# Side-chain substitutions in a minibinder for a DUF6884 protein

The target is a DUF6884 domain-containing protein from Bacillales.

Target sequence: MLDLSIIPCGRKKIWDTHPEWGAVSAKNAYIGTLHRRTRQYAELFTDQWVILSAKHGFLFAEDMVDGPYDVTFGQKSDEIIPFDQLISQIKDKQLDQFERLVILTGKKYKPVINTAFADDMPRVYPLLQFGGIGYILQSLKQSVETNTPIH

Starting binder sequence: QAFSDDMSDDALLLAAADFTGDYVALREAGEAERYSARVRELSEQLVPMMMGPGNQGPDDVDIDKLRSTMRAASAALN

Predicted starting complex, target first:
């Protein structure tokens, strides 16, 4: 099965510790715990991963991020990517050519995913069964350590 | 990994997840009294931080409060 995983950014970014750096690739921009753990899971158990950013939309590992930002979906901000642009990115990046979405973001991303992808695109939310960040982190760690996917 | 004062935020989140998860498992089995009263009280403070339904991301956790609570719990265990 050809799986595309969607992983979160998190608030912690490389410029928190290296404010003098300019643009970096997306794989180097996000440094938070959940980002790193979901990425590790995605690399082991899915065929491709993308980051979903409220400002930049879908990012492949090598896509460039030009600096810090602090917007999230659900806010009123001109910096949040329009849905039309998210839909264009899905086509341009061929994200609709995968057989299933493995969504490793939180529940607040469901409306964004549901609007951006076709209704019949198969999808699973393996982390939403867990009540809190502690359970999520334990589950991701355990899955990687036992080489056993959650999805 | 066991708590240490100089651990990174990432290591702290993972240590807190393990400790709090272990505590919740004992409590649900009716065995929380294996911990001292002080450790149980500190663990009950950790539960809403780590296991609360509104805290699904690390950005939802007050990392400074988490660190101080974990420090106290570690000290109480020793």
């Amino acid at each position: 099965m050809l799986d595309l995983s969607i992983i979160p950014c998190g608030r912690k970014k490389i410029w928190d510790t290296h404010p003098e750096w300019g643009a970096v690739s997306a794989k180097n921009a996000y440094i938070g715990t959940l980002h790193r753990r979901t990425r590790q899971y995605a690399e082991l158990f899915t065929d491709q991963w993308v980051i979903l950013s409220a400002k930049h939309g879908f990012l492949f590992a090598e896509d460039m991020v030009d600096g810090p930002y602090d917007v999230t979906f659900g806010q009123k901000s001109d910096e949040i990517i329009p849905f039309d642009q998210l839909i264009s990115q899905i086509k341009d990046k061929q994200l609709d050519q995968f057989e299933r979405l493995v969504i490793l973001t939180g529940k607040k991303y469901k409306p964004v995913i549901n609007t951006a992808f076709a209704d019949d695109m198969p999808r699973v939310y393996p982390l939403l069964q867990f009540g809190g960040i502690g359970y999520i982190l334990q589950s991701l760690k355990q899955s990687v350590e036992t080489n056993t996917p959650i999805h | 990994q066991a708590f240490s004062d100089d651990m990174s935020d990432d290591a702290l989140l993972l240590a807190a997840a393990d400790f709090t998860g272990d505590y919740v498992a004992l409590r649900e089995a009716g065995e929380a009294e294996r911990y001292s009263a002080r450790v149980r009280e500190l663990s009950e403070q950790l539960v809403p931080m780590m296991m609360g339904p509104g805290n699904q991301g690390p950005d939802d956790v007050d990392i400074d409060k988490l660190r101080s609570t974990m420090r106290a719990a570690s000290a109480a265990l020793n």

All structures and binding outcomes here are predictions from modeled complexes of target and binder, not measurements.

## Trial 1

Does Leu13Asn/Leu14Ile reduce the starting binder's affinity for the target?

Prediction: Yes, it greatly reduces predicted affinity. Both leucines sit in the binder's first helix and graze target Leu137, with Leu14 also reaching target Arg37. The variant cannot be placed reliably, so its contacts are unknown. A polar asparagine may suit this hydrophobic spot poorly, but either substitution could be responsible. The starting design remains the parent, the design on which the next trial builds.

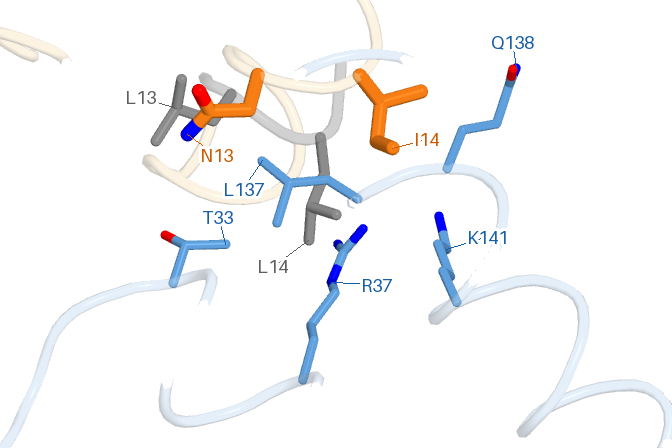
Leu13Asn/Leu14Ile, with old side chains in gray, new ones in orange, and target Thr33, Arg37, Leu137, Gln138 and Lys141 in blue. In every panel, a dashed line is a polar contact in that particular model; a bond that most other predictions lack is treated as absent in the text.

## Trial 2

Would you expect Leu13Phe/Ala17Ser to destabilize the binder–target complex?

Prediction: Yes, the complex is likely destabilized. In the parent's first helix, Leu13 brushes target Leu137, and Ala17 rests against target Gly134 and Leu137. Phenylalanine may be too bulky, or serine's hydroxyl may be unwelcome at a nonpolar contact, but the variant's position is too uncertain to tell. The parent is kept.

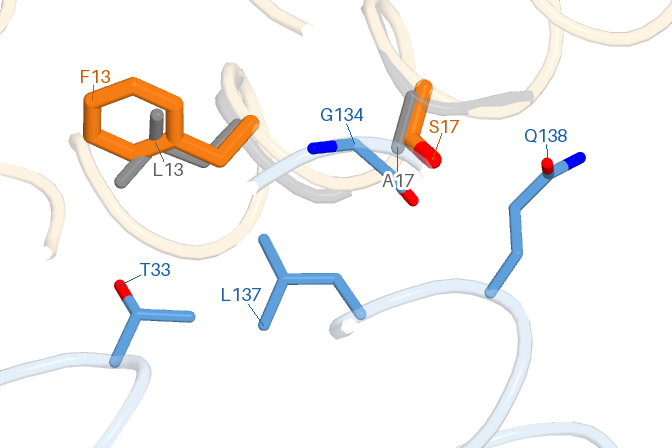
Leu13Phe/Ala17Ser laid onto the parent's pose, near target Thr33, Gly134, Leu137 and Gln138.

## Trial 3

Does the Val24Leu/Gly57Asp variant represent an improvement in binding to the target?

Prediction: Yes, an improvement in modeled binding. Before and after, binder helix position 24 only grazes target Tyr135, and loop position 57 only grazes target Ile133.

The gains appear elsewhere in the binder: Asp10 forms a salt bridge with target Arg37, Leu14 settles against target Leu137, and the Asp59 backbone hydrogen-bonds to target Arg11. Replacing a flexible glycine may steady the loop, though neither substitution is tested alone. This variant becomes the parent.

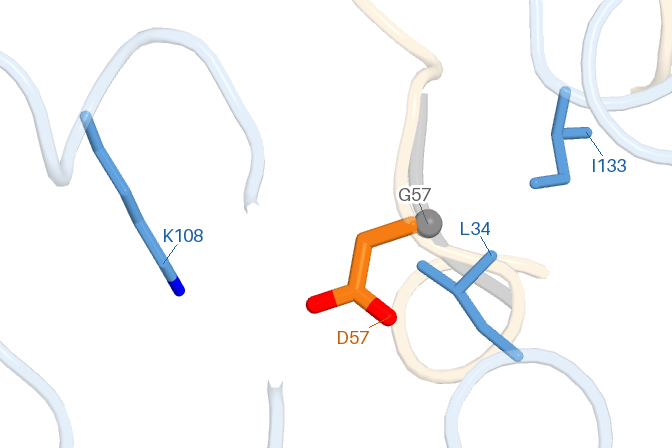
Gly57Asp near target Leu34, Lys108 and Ile133.

## Trial 4

Does the Asn55Glu/Asp60Pro variant gain or lose affinity for the target compared with the parent?

Prediction: It is expected to lose affinity. In the binder's loop, Asn55 shares a backbone hydrogen bond with target Ile133, and Asp60 forms a salt bridge with target Arg11. Glu55 merely brushes target Lys108, while the uncharged Pro60 finds no lasting partner. The contacts gained in trial 3 also disappear, suggesting that a disturbed loop shifts the wider interface. The parent stays.

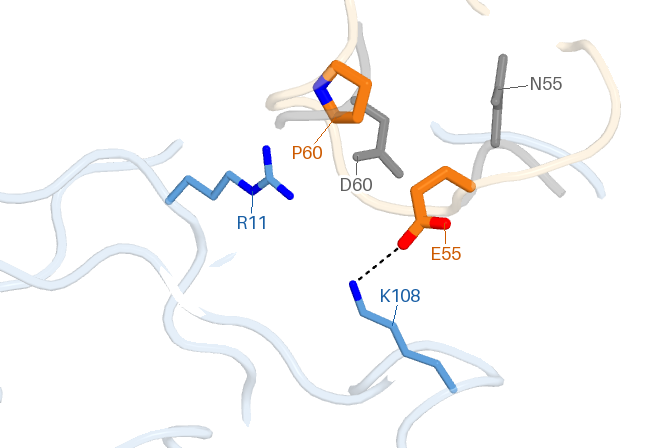
Asn55Glu/Asp60Pro with target Arg11 and Lys108.

## Trial 5

Does Leu13Thr/Pro53Trp reduce the binder's affinity for the target?

Prediction: Yes, computed affinity falls sharply. The parent's Leu13 lies against target Thr33, and its loop residue Pro53 skims target Gly131. No dependable arrangement emerges for the variant. Threonine is shorter than leucine and less suited to a helix, while tryptophan exchanges proline's rigidity for bulk, so either might upset the fit. Neither is kept.

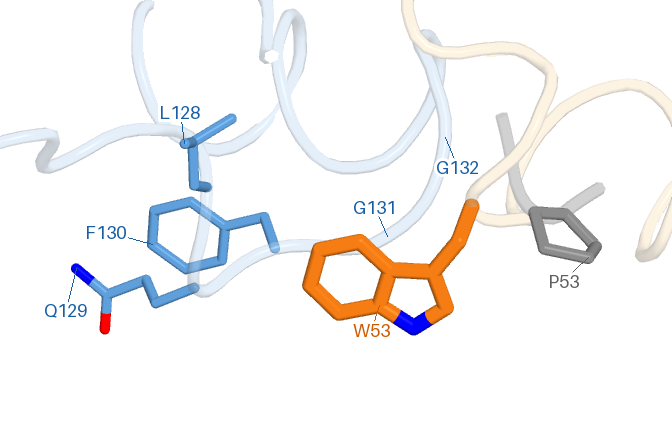
Pro53Trp beside target Leu128, Gln129, Phe130, Gly131 and Gly132.

## Trial 6

Would you expect Asp10Asn/Met50Gln to destabilize the complex?

Prediction: Yes, it is likely destabilized by a wide margin. Binder Asp10 hydrogen-bonds to target Thr33 and forms salt bridges with target Arg36 and Arg37. Neutral Asn10 hydrogen-bonds to target Ile31 and Thr33 but loses the bridges.

In the binder's second helix, Gln50 keeps methionine's backbone hydrogen bonds to target Ile133 and Gly134 but not its packing. Binder Asp57 gains a salt bridge to target Lys108 as Asp60 loses its bridge to target Arg11. The new polar contacts apparently cannot repay the lost charge pairing and packing, and the parent stands.

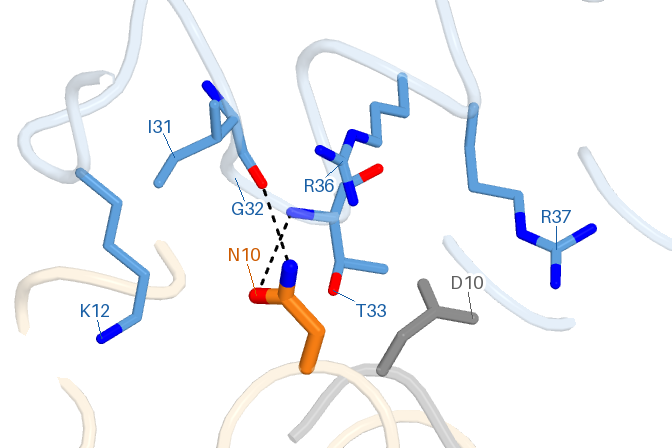
Asp10Asn among target Lys12, Ile31, Gly32, Thr33, Arg36 and Arg37.

## Trial 7

Does Asp10Gln/Met50Ile improve binding to the target?

Prediction: No, modeled binding regresses. Binder Gln10 leans on target Thr33 and Arg36 without aspartate's hydrogen bond or salt bridges. Binder Ile50 holds on to target Gly134 but lets go of Ile133, and binder Gln56 comes away from target Ile136. Both the missing charge and isoleucine's branching near the backbone may contribute. The parent is unchanged.

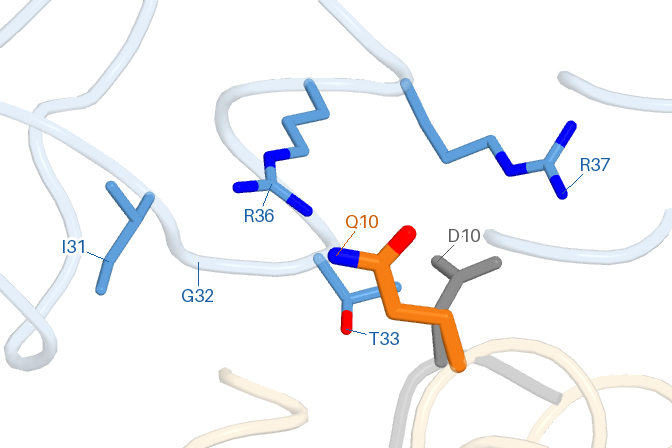
Asp10Gln with target Ile31, Gly32, Thr33, Arg36 and Arg37.

## Trial 8

Compared with the parent, does Leu14Glu/Asp59Leu gain or lose affinity?

Prediction: It loses predicted affinity. Binder Leu14 nestles against target Arg37, Leu137 and Lys141, whereas Glu14 meets target Thr33 and forms salt bridges with Arg36 and Arg37. In the binder's loop, Leu59 still touches target Arg11 but lacks aspartate's hydrogen bonds.

Binder Asp10 and Ala17 pick up contacts, but the salt bridges from Asp9 to target Lys12 and from Asp10 to target Arg37 break, and Leu13 leaves target Thr33. The added acid may compete with Asp10 for the same arginines. The parent is retained.

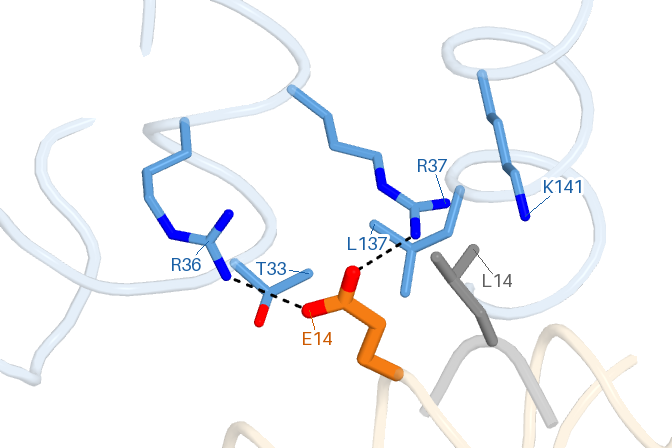
Leu14Glu near target Thr33, Arg36, Arg37, Leu137 and Lys141.

## Trial 9

Does Pro58Ala/Asp59Phe reduce the binder's affinity for the target?

Prediction: Yes, expected affinity drops steeply. In the parent's loop, Pro58 fits against target Leu34 and Ile133, while Asp59 hydrogen-bonds with target Arg11. The variant has no trustworthy placement. Alanine offers less nonpolar surface and rigidity than proline, and phenylalanine removes a negative charge beside an arginine, so both plausibly loosen the loop's hold. Neither is carried forward.

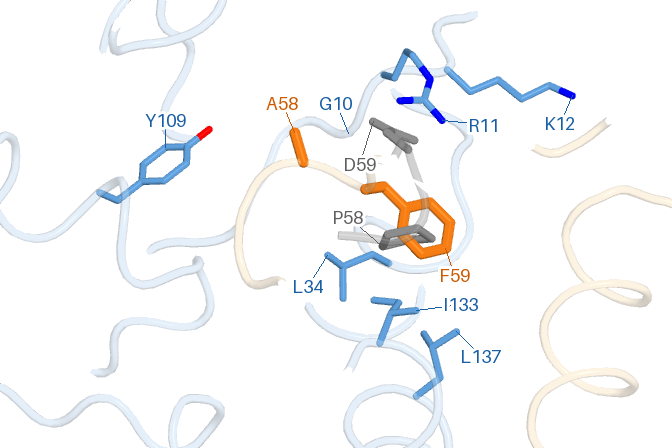
Pro58Ala/Asp59Phe with target residues including Gly10, Arg11, Leu34 and Ile133.

## Trial 10

Would you expect Asp10Val/Leu14Phe to destabilize the complex?

Prediction: Yes, it is likely much less stable. Binder Val10 only skims target Ile31 and Thr33, giving up aspartate's hydrogen bond and salt bridges. Binder Phe14 covers target Arg37 and Leu137 as leucine does, but meets Thr33 in place of Lys141. Binder Asp59 also loses its backbone hydrogen bond to target Arg11. The contacts point toward position 10, without isolating it. The parent stays.

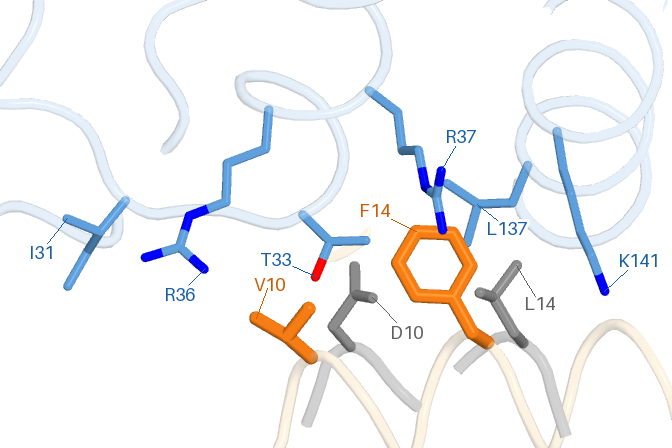
Asp10Val/Leu14Phe near target Ile31, Thr33, Arg36, Arg37, Leu137 and Lys141.

## Trial 11

Does the Ala2Ser/Ala15Leu variant represent an improvement in binding?

Prediction: No; predicted binding is about the same. Neither binder position 2, near the chain's start, nor position 15, in the first helix, has a lasting target contact before or after, which probably explains the indifference. Binder Pro58 gains packing against target Thr33, while Leu14 loses it against target Leu137. The parent is kept.

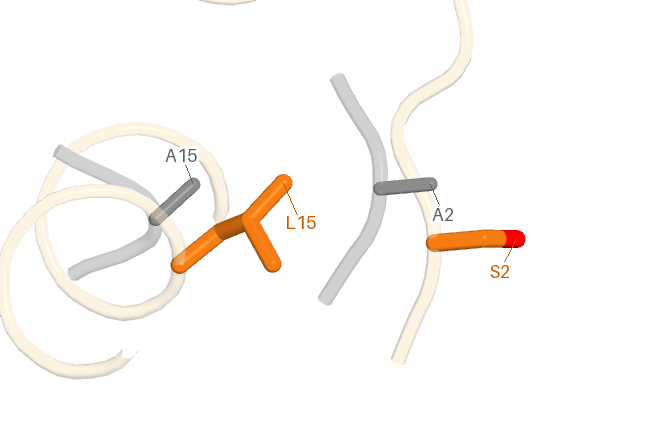
Ala2Ser/Ala15Leu, with no target residue close enough to be drawn.

## Trial 12

Does Asp18Leu/Asp60Trp gain or lose affinity relative to the parent?

Prediction: It loses computed affinity. In the binder's first helix, Asp18 lightly touches target Gln138, whereas Leu18 lies against target Lys141. In the loop, Trp60 forfeits aspartate's salt bridge with target Arg11 and makes no stable contact of its own. The new packing seems too little to offset removing two acids near a positively charged surface. The parent stands.

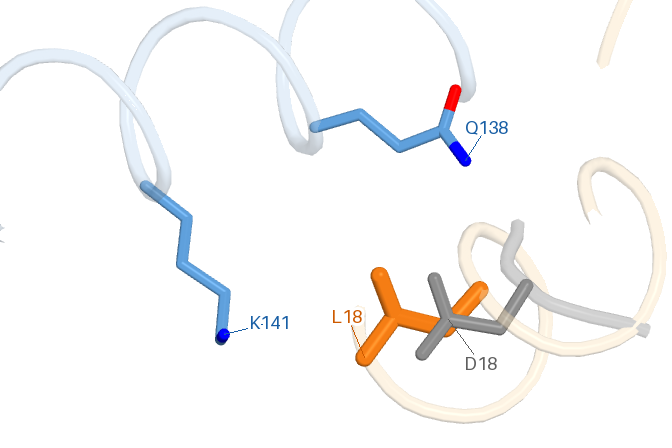
Asp18Leu beside target Gln138 and Lys141.

## Trial 13

Does Gly52Ser/Gln56Asp reduce the binder's affinity for the target?

Prediction: No, it raises predicted affinity. In the binder's loop, Ser52 grazes target Gly131 and Gly132 just as glycine does. Asp56 keeps glutamine's hydrogen bond to the backbone of target Lys107, but drops the bond to target Phe130 and the packing against Ile136. Binder Asp10 also loses its salt bridge with target Arg37.

These contacts do not explain the gain. A less flexible loop, or more negative charge near the target's lysines, might help. This variant becomes the parent.

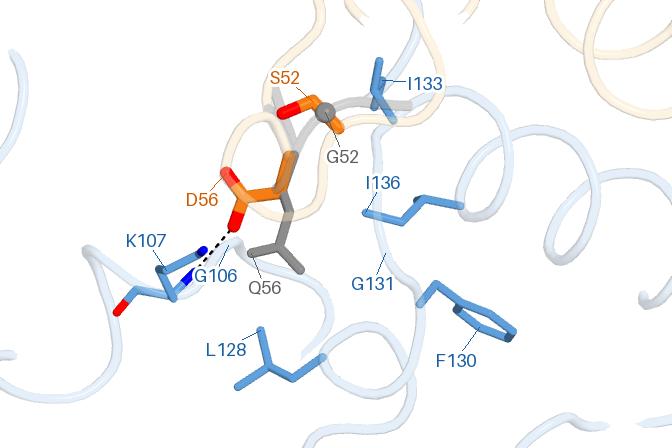
Gly52Ser/Gln56Asp with target residues including Gly106, Lys107, Phe130, Gly131 and Ile136.

## Trial 14

Would you expect Leu14Phe/Asp57Asn to destabilize the complex?

Prediction: No, the complex is likely stabilized. Binder Phe14 keeps leucine's contacts with target Arg37 and Leu137 and extends to Lys141, while binder Leu13 now presses against target Leu137. In the loop, Asn57 gives up aspartate's salt bridge with target Lys108 and only brushes target Ile133.

The aromatic ring may cover the target's leucine and the nonpolar stems of its arginine and lysine more fully, although Asn57 could also contribute. Phe14 appears in trial 10 too, which suggests that the loss there owes more to Asp10Val. Both substitutions enter the parent.

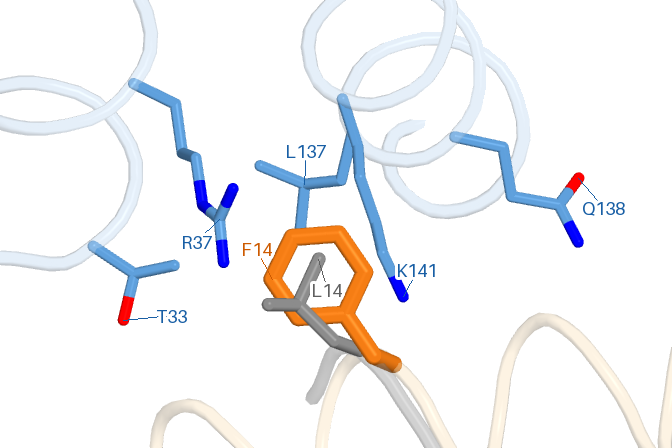
Leu14Phe among target Thr33, Arg37, Leu137, Gln138 and Lys141.

## Trial 15

Does Asn55Glu/Pro58Val improve binding to the target?

Prediction: No, it is a large regression in modeled binding. Binder Glu55 again loses the backbone hydrogen bond with target Ile133, and just skims target Lys107. Val58 keeps proline's contact with target Leu34 but trades target Ile133 for Thr105, Gly106, Leu127 and Ile136.

Binder Met50 and Asp56 gain contacts, yet Pro53 leaves target Gly131, and Asp59 loses its packing against target Gly10 and its backbone bond to Arg11. The loop appears to settle differently, in a way that the new contacts do not repay. The parent stays.

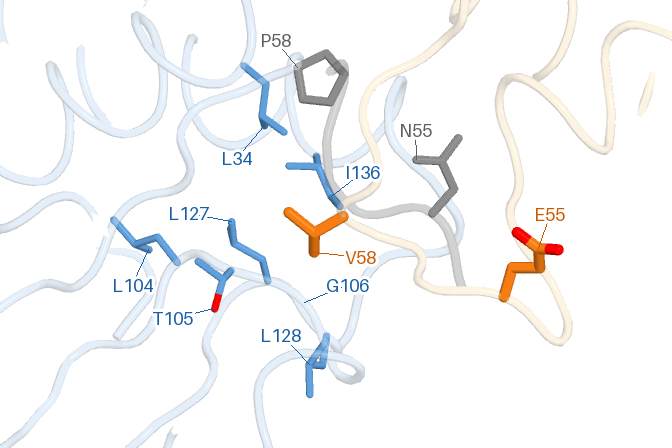
Asn55Glu/Pro58Val, with the old binder laid onto the new pose, near target Leu34, Thr105, Gly106, Leu127 and Ile136.

## Trial 16

Does Phe14Leu/Met50Tyr gain or lose affinity compared with the parent?

Prediction: It loses a great deal of expected affinity. Binder Leu14 keeps contact with target Leu137 and Lys141 but not Arg37. Binder Tyr50 lies against target Ile133 and Gly134 but loses the backbone hydrogen bond to Gly134, while Ser52 gains one with target Gly131. Earlier parents tolerate Leu14, so tyrosine's bulk is the likelier cause, though it is not tested alone. The parent is retained.

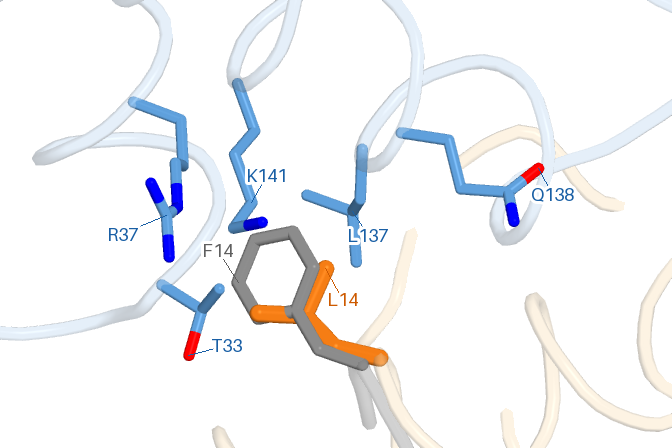
Phe14Leu with target Thr33, Arg37, Leu137, Gln138 and Lys141.

## Trial 17

Does Asp10Leu/Asn57Met reduce the binder's affinity for the target?

Prediction: Yes, predicted affinity is far lower. In this parent, Asp10 hydrogen-bonds to target Thr33 and again pairs with target Arg37, while Asn57 grazes target Ile133. The variant cannot be positioned with any certainty. Leucine's side chain can make neither of aspartate's polar interactions, which fits the other losses at position 10, though methionine may also matter. Neither substitution is kept.

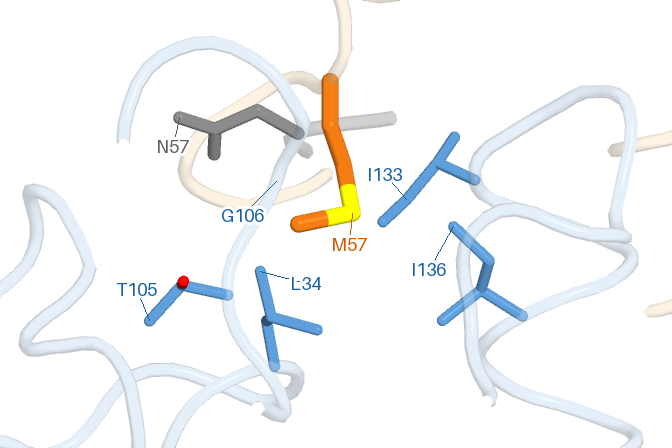
Asn57Met near target Leu34, Thr105, Gly106, Ile133 and Ile136.

## The resulting design

The best design comes from trial 14 and is predicted to bind far better than the start. It carries Leu14Phe/Val24Leu/Gly52Ser/Gln56Asp/Gly57Asn, and its interface is modeled with confidence.

Final binder sequence: QAFSDDMSDDALLFAAADFTGDYLALREAGEAERYSARVRELSEQLVPMMMSPGNDNPDDVDIDKLRSTMRAASAALN

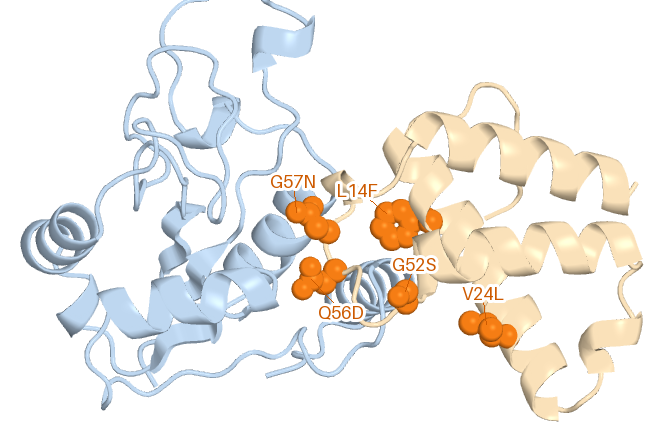
The whole final complex, with the target in pale blue, the binder in pale orange and side chains that differ from the start as orange spheres.

## What this target wants from a binder

Because the substitutions come in pairs, preferences at single positions are inferences. On the binder's first helix, the predictions favor acids beside a hydrophobic patch. Asp9 pairs with target Lys12, and Asp10 engages target Thr33 and Arg37. Leu13 and a large nonpolar residue at 14, here phenylalanine, cover target Leu137. Small Ala17 fits against target Gly134, and Asp18 hydrogen-bonds to target Gln138.

In the second helix and the loop, the predictions favor keeping Met50 and Asn55, which together make backbone hydrogen bonds with target Ile133 and Gly134. Nonpolar packing comes from Met51 against target Tyr135, Pro53 against target Gly131, and Pro58 against target Leu34 and Ile133. Short acids suit binder positions 56 and 59, near target Lys107 and Arg11.

The predictions disfavor variants that neutralize binder Asp10, Asp59 or Asp60, replace Leu13, Met50 or Pro58, or put glutamate at 14 or 55. Above all, they favor preserving the binder's Asp10 and its backbone bonds to target Ile133 and Gly134 over trading them for new contacts elsewhere.